# Designing a minibinder against a bacterial helicase

The target is an ATP-dependent helicase from Enterobacteriaceae, possibly just one domain of it. Its site centres on two strands and their neighbouring loops and helices.

Target sequence: MADNPNLSSPLPDVFSPATRDWFLRAFKQPTAVQSQTWHVAARGEHALVIAPTGSGKTLAAFLYALDQLFREGGEDTREAHKRKTSRILYISPIKALGTDVQRNLQIPLQGIADERRRRGETEVNLRVGIRTGDTPAQERSKLTRNPPDILITTPESLYLMLTSRARETLRGVETVIIDEVHAVAGQ

Starting binder: MDDELDYYAFYIFKRKKDKSYDSTFRIIEALLKLLDKFLDGKKDKKDDKKIIKIIKDFSVIRFDEDERR

In silico complex, binder last:
């Protein structure tokens, strides 16, 4: 028996078929943290997640919002560029983790895109950008003129953005993720 | 010594009905203020109850409660 027709995903109606099929092919089932978080996200509510590394927090935080962007991009890619705005804002107190988050996001981004292509759906290219205190001024200017769909930043950089014209690139943000790292727990 | 690290993550999923850009900025600003207080005043993880009290509108999802499932 090659197939399990009972894909008893706790969130089959929440995710598009492409996102759901990608996730279930890559993983057997969601972790409890992922499942609970996605139910909260589907209700348009906020979640405080308290969990260790390896609990699936990255996908718990991002997958619902990524799925929404792929759906919109299939129909409204030009509308998102018309607003010139980021849609997902990820805030990390430790700037060193931003590159890791960006790298880890490429897996679902590519996986969902590949599944959509296999299904004959419109191609959607979502951009990830990092803005921290280490980001050169030239790159910050590029991020302001052409904001990424997913912005990874730090609290300090975000405060600066909120007090400048770069604030306008945040008006379309629909998902905010503030992830605290172990640096606080080490005290 | 305990090698496990507890991570706190605040996920804000904007309601589909909420079309106000001002509400998004208010949430971001409130969470940045909370984060400032958390980082400035926090020395260990025993303050979980304080965090929950501050974030009363958040659904709290803790990994330990999920282990038995």
């Amino acid at each position: 028996m090659a197939d399990n027709p009972n894909l008893s995903s706790p969130l089959p109606d929440v995710f598009s078929p492409a996102t759901r099929d990608w996730f279930l092919r890559a993983f057997k089932q969601p972790t409890a943290v992922q499942s609970q978080t996605w139910h909260v996200a589907a209700r348009g509510e906020h979640a405080l997640v308290i969990a260790p590394t390896g609990s699936g927090k990255t996908l718990a935080a991002f997958l619902y919002a990524l799925d929404q962007l792929f759906r919109e991009g299939g129909e409204d890619t030009r509308e998102a560029h018309k607003r010139k705005t980021s849609r997902i804002l990820y805030i990390s107190p430790i700037k060193a983790l931003g590159t890791d988050v960006q790298r880890n996001l490429q897996i679902p981004l590519q996986g969902i895109a590949d599944e959509r292509r296999r299904r004959g759906e419109t191609e959607v290219n979502l951009r990830v950008g990092i803005r921290t205190g280490d980001t050169p001024a030239q790159e910050r200017s590029k991020l302001t003129r052409n904001p990424p769909d997913i912005l990874i930043t730090t609290p300090e950089s975000l405060y600066l953005m909120l007090t400048s014209r770069a604030r306008e690139t945040l008006r379309g943000v629909e998902t905010v993720i503030i992830d605290e790292v172990h640096a606080v727990a080490g005290q | 010594m305990d090698d496990e690290l507890d991570y706190y993550a605040f996920y804000i999923f904007k309601r589909k009905k909420d079309k106000s850009y001002d509400s998004t900025f208010r949430i971001i600003e409130a969470l940045l203020k909370l984060l400032d207080k958390f980082l400035d005043g926090k020395k260990d993880k025993k303050d979980d109850k304080k965090i929950i009290k501050i974030i009363k509108d958040f659904s709290v999802i803790r990994f330990d409660e999920d282990e038995r499932r």

The 69-residue binder pairs its first strand with target segments A47–A51 and V176–E180, and its second with H46–I50. Its first helix covers a largely hydrophobic surface that includes target L158, Y159 and L170. All structures and binding outcomes here are computed predictions, and none has been measured.

## Y11M

Y11M is predicted to boost binding over the starting design. The tyrosine, in the binder's first strand, lies against target T37, V49, A61 and I177, with its backbone paired to A47. Methionine instead meets L48 and V181 and pairs with I178. The change of partners suggests that the strand shifts register, so the benefit may extend beyond one side chain. This candidate becomes the running best.

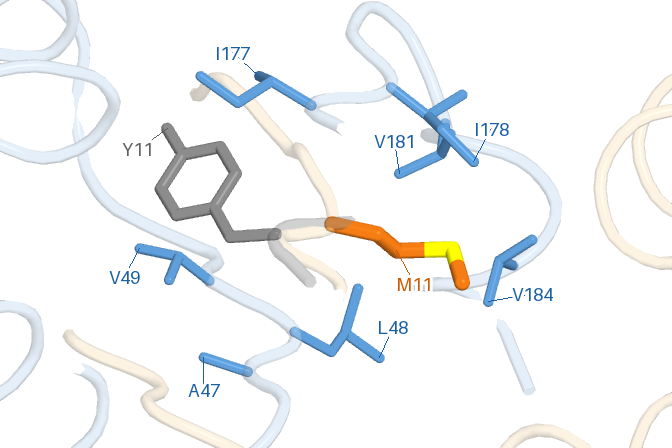
Y11M near target L48, I178 and V181, with the old side chain gray, the new one orange and target residues blue. Throughout, dashed lines are the polar contacts of just the one model drawn; the description keeps to bonds found in a majority of the models.

## F58W

F58W scores below the running best. Both rings, in the loop before the binder's second strand, rest on target H46, A47 and L48. The larger indole finds no new partner, while binder L5, Y7 and Y8 lose contacts, perhaps because the extra bulk disturbs the pose.

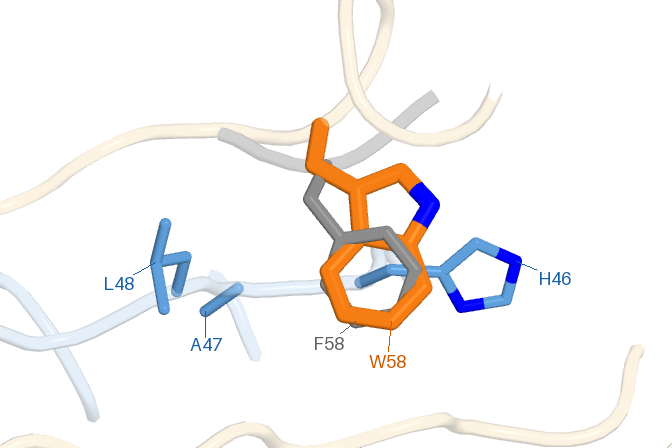
F58W beside target H46, A47 and L48.

## E29R

The replacement E29R is predicted to be neutral. The glutamate, on the binder's first helix, only grazes target L162. Arginine brings a like charge near target R167 without evident cost, possibly because both long side chains can move apart.

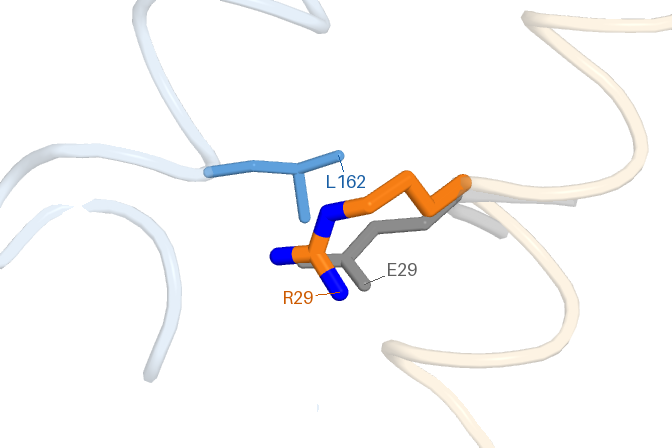
E29R with target L162.

## A9K

With A9K, the binder is expected to be weaker. This first-strand alanine fits against target V181 and H182 and makes backbone hydrogen bonds to E180 and V181. Lysine gains a salt bridge to E180 and touches I50, but gives up V181 and H182. The ion pair apparently cannot repay the loss of a small residue's close fit.

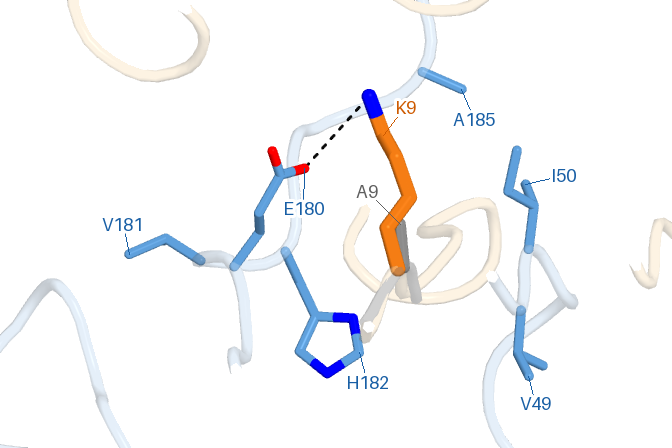
A9K among target I50, E180, V181 and H182.

## F13E

F13E scores far below the running best. The first-strand phenylalanine leans on target H46 while its backbone pairs with V176. The glutamate variant cannot be placed reliably, so its contacts are unknown. Plausibly, this sheltered position cannot accommodate a charge in place of a ring.

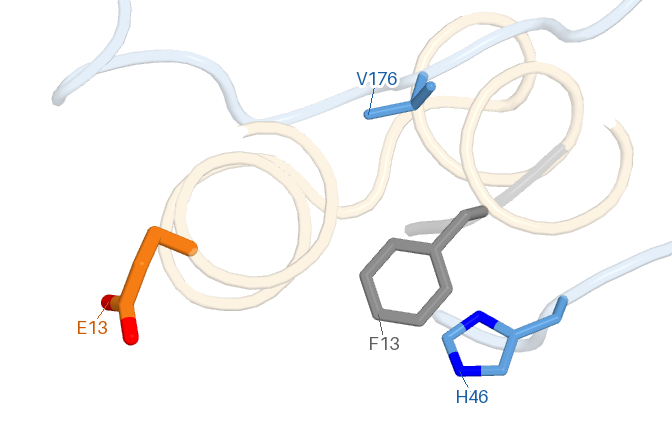
F13E, laid onto the earlier design's pose, with target H46 and V176.

## L39A

Predicted binding is essentially unchanged by L39A. The leucine, late in the binder's first helix, touches target P93, whereas alanine keeps no consistent contact. That hydrophobic touch seems dispensable.

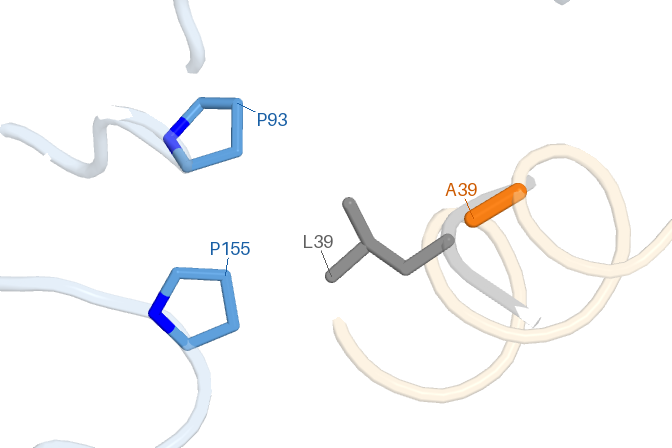
L39A near target P93 and P155.

## F25H

F25H scores about level with the running best. From the first helix, phenylalanine lies against target R167, L170 and R171. Histidine loses L170 but keeps both arginines and hydrogen-bonds to the R167 backbone, while binder E29 gains a salt bridge to R167. Polar gains may offset the lost hydrophobic contact.

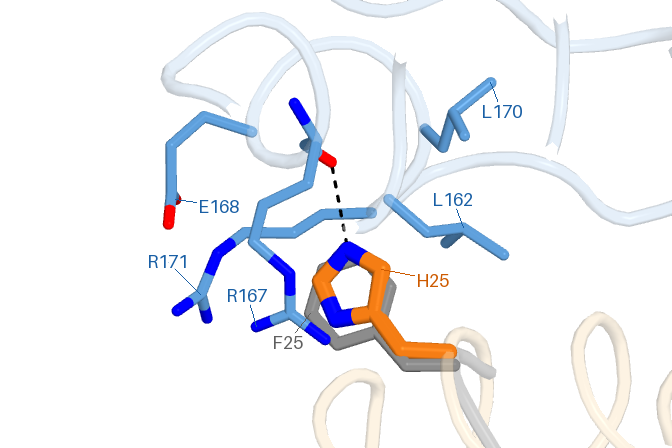
F25H beside target R167, L170 and R171.

## L31Q

The L31Q candidate is expected to be a much weaker binder. Leucine reaches from the first helix to target V176 and I178; with glutamine, no dependable pose emerges. An amide would find few hydrogen-bonding partners among those nonpolar side chains, which is a likely cause.

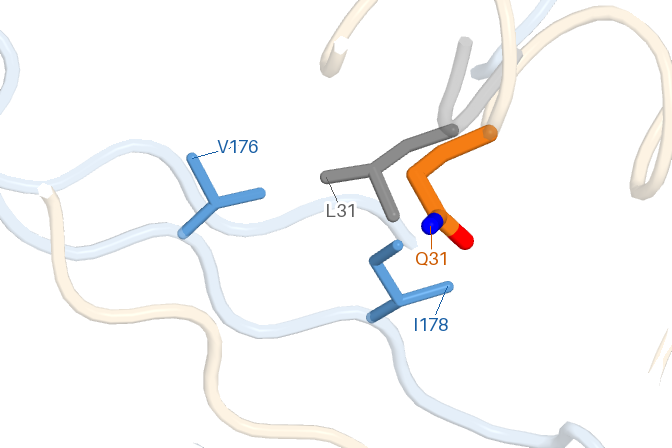
L31Q facing target V176 and I178.

## E65Y

E65Y makes little difference to predicted binding. Glutamate and tyrosine both touch target P52 from the loop after the binder's second strand. Rings often stack well on proline, but this one brings no apparent advantage.

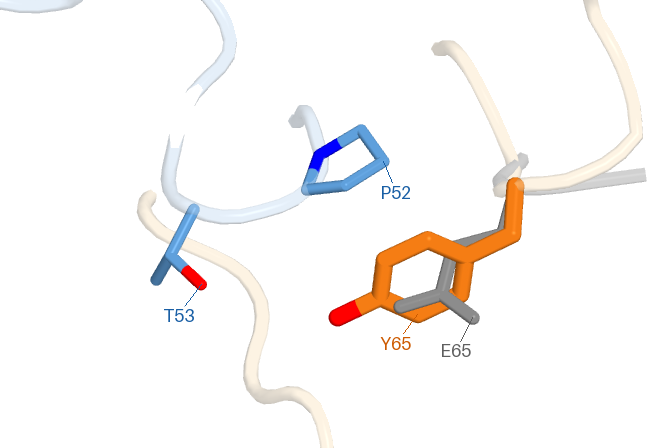
E65Y next to target P52 and T53.

## K14Q

K14Q is predicted to be neutral. Lysine, ending the first strand, contacts target G44, E45 and T175, hydrogen-bonding to the last. Glutamine instead bonds to the backbones of A41 and E45, and the binder's backbone bond to H46 survives. One polar arrangement seems as good as the other.

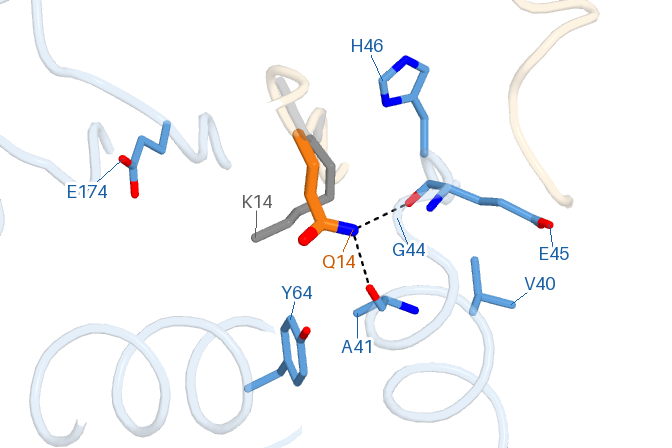
K14Q near target A41, G44, E45 and H46.

## M11L

M11L is predicted to diminish binding. Leucine preserves the strand pairing with target I178 and the packing on L48 and V181, even adding side-chain contact with I178. However, binder L5, Y7 and A9 all lose interactions with target H182. Unbranched, flexible methionine may let the strand settle better, so it stays.

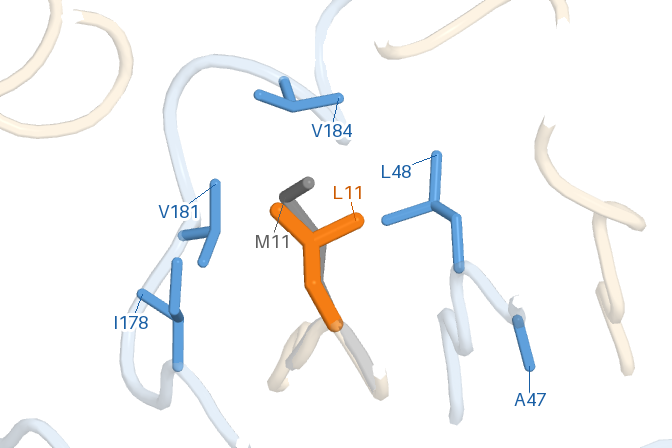
M11L among target L48, I178 and V181.

## L31Y

L31Y scores much the same as the running best. Tyrosine retains target I178 and trades V176 for V181 and V184, while contacts rearrange along the binder's first helix. Unlike glutamine, it offers a broad nonpolar face, which probably explains why it is tolerated.

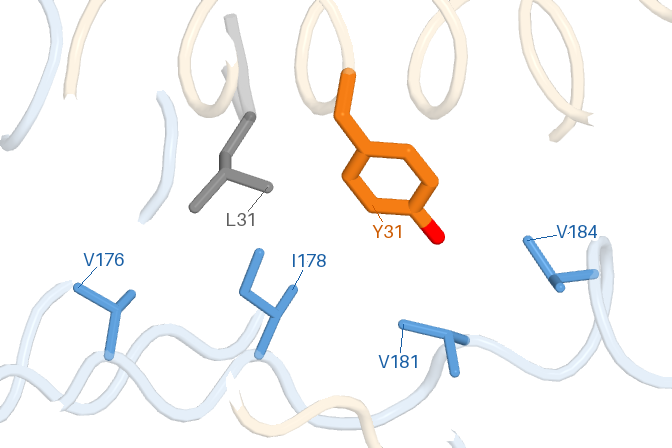
L31Y with target V176, I178, V181 and V184.

## T24F

T24F is expected to make a far stronger binder. The first-helix threonine only skims target L170, R171 and V173, whereas phenylalanine sits against V176. Binder F13 gains contact with I178, and binder R15 and Y21 hydrogen-bond to the backbones of R171 and R167. Those bonds also appear with the neutral L31Y, so filling hydrophobic space beside V176 is the likelier explanation. This candidate is the new running best.

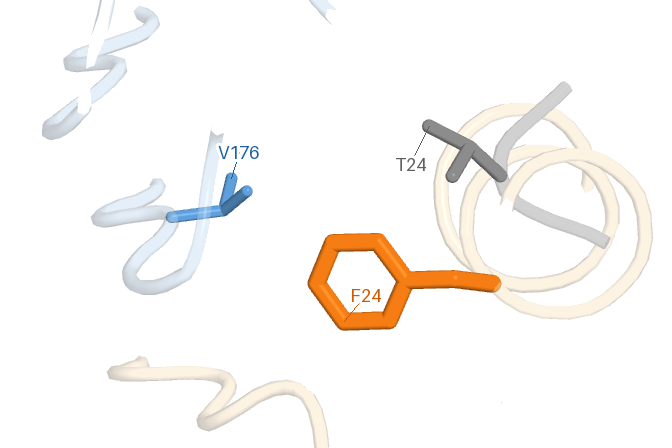
T24F beside target V176, with the old binder laid onto the new pose.

## Y8D and F58W

Together, Y8D and F58W are predicted to be deleterious. The first-strand tyrosine covers target A51, P52, T53 and K57 and hydrogen-bonds to S55. Aspartate keeps the backbone pairing with A51 and forms a salt bridge to K57, but abandons the rest. Tryptophan again meets the same partners as phenylalanine. Since F58W already scores lower by itself, the aspartate's share of the loss is uncertain.

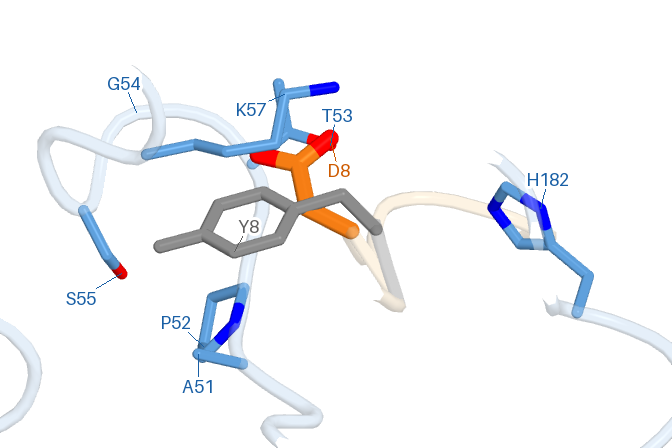
Y8D near target A51, P52, T53, S55 and K57.

## L31M and D48Y

The pair L31M and D48Y scores above the running best. With F24 in place, binder L31 only brushes target I178, and methionine makes fuller contact. On the binder's second helix, D48 has no lasting partner, whereas tyrosine reaches target Q187. Binder M11 also picks up target V184. Either replacement could supply the gain, and both are kept.

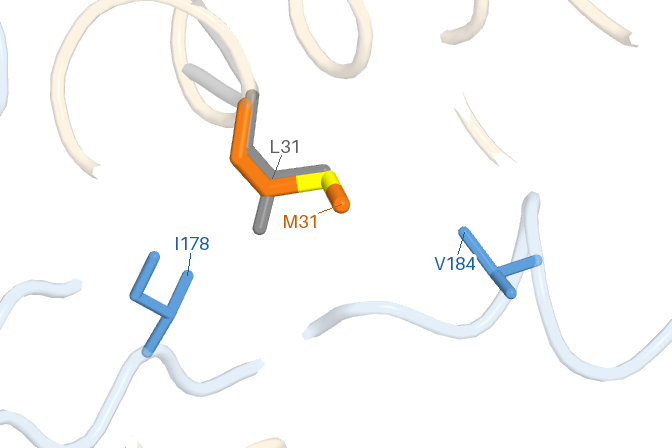
L31M with target I178 and V184.

## The resulting design

The best design overall carries Y11M, T24F, L31M and D48Y. It scores far above the start, with a confidently predicted interface.

Final binder: MDDELDYYAFMIFKRKKDKSYDSFFRIIEAMLKLLDKFLDGKKDKKDYKKIIKIIKDFSVIRFDEDERR

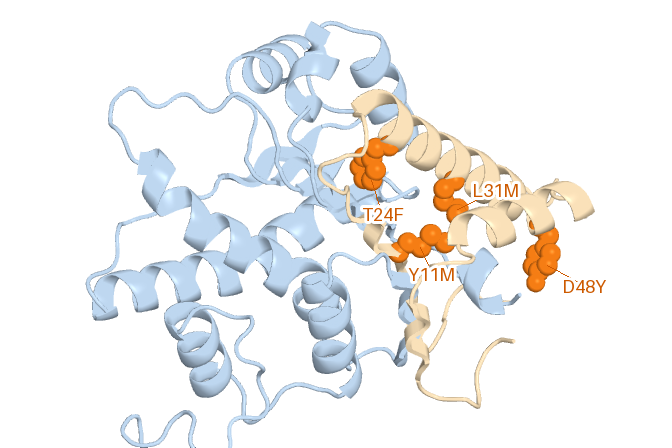
The final complex, with the target pale blue, the binder pale orange and side chains that differ from the start as orange spheres.

## What this target wants

The predictions favor paired strands reinforced by hydrophobic packing. Binder residues 8–13 bond to both target strands, while S59, I61 and F63 pair along H46–I50. In the first strand, the preferred side chains are small alanine at 9, methionine over tyrosine or leucine at 11, and phenylalanine over glutamate at 13. Tyrosine at 8 is worth keeping, though it is never tested alone.

On the first helix, the predictions favor phenylalanine at 24, against target V176, and a substantial nonpolar surface at 31, against I178. Methionine there does best in combination with tyrosine at 48. Binder positions 14, 25, 29, 39 and 65 tolerate the replacements tried.

The changes to avoid are charge at 13, a polar amide at 31, tryptophan at 58, and salt bridges bought at the expense of close packing.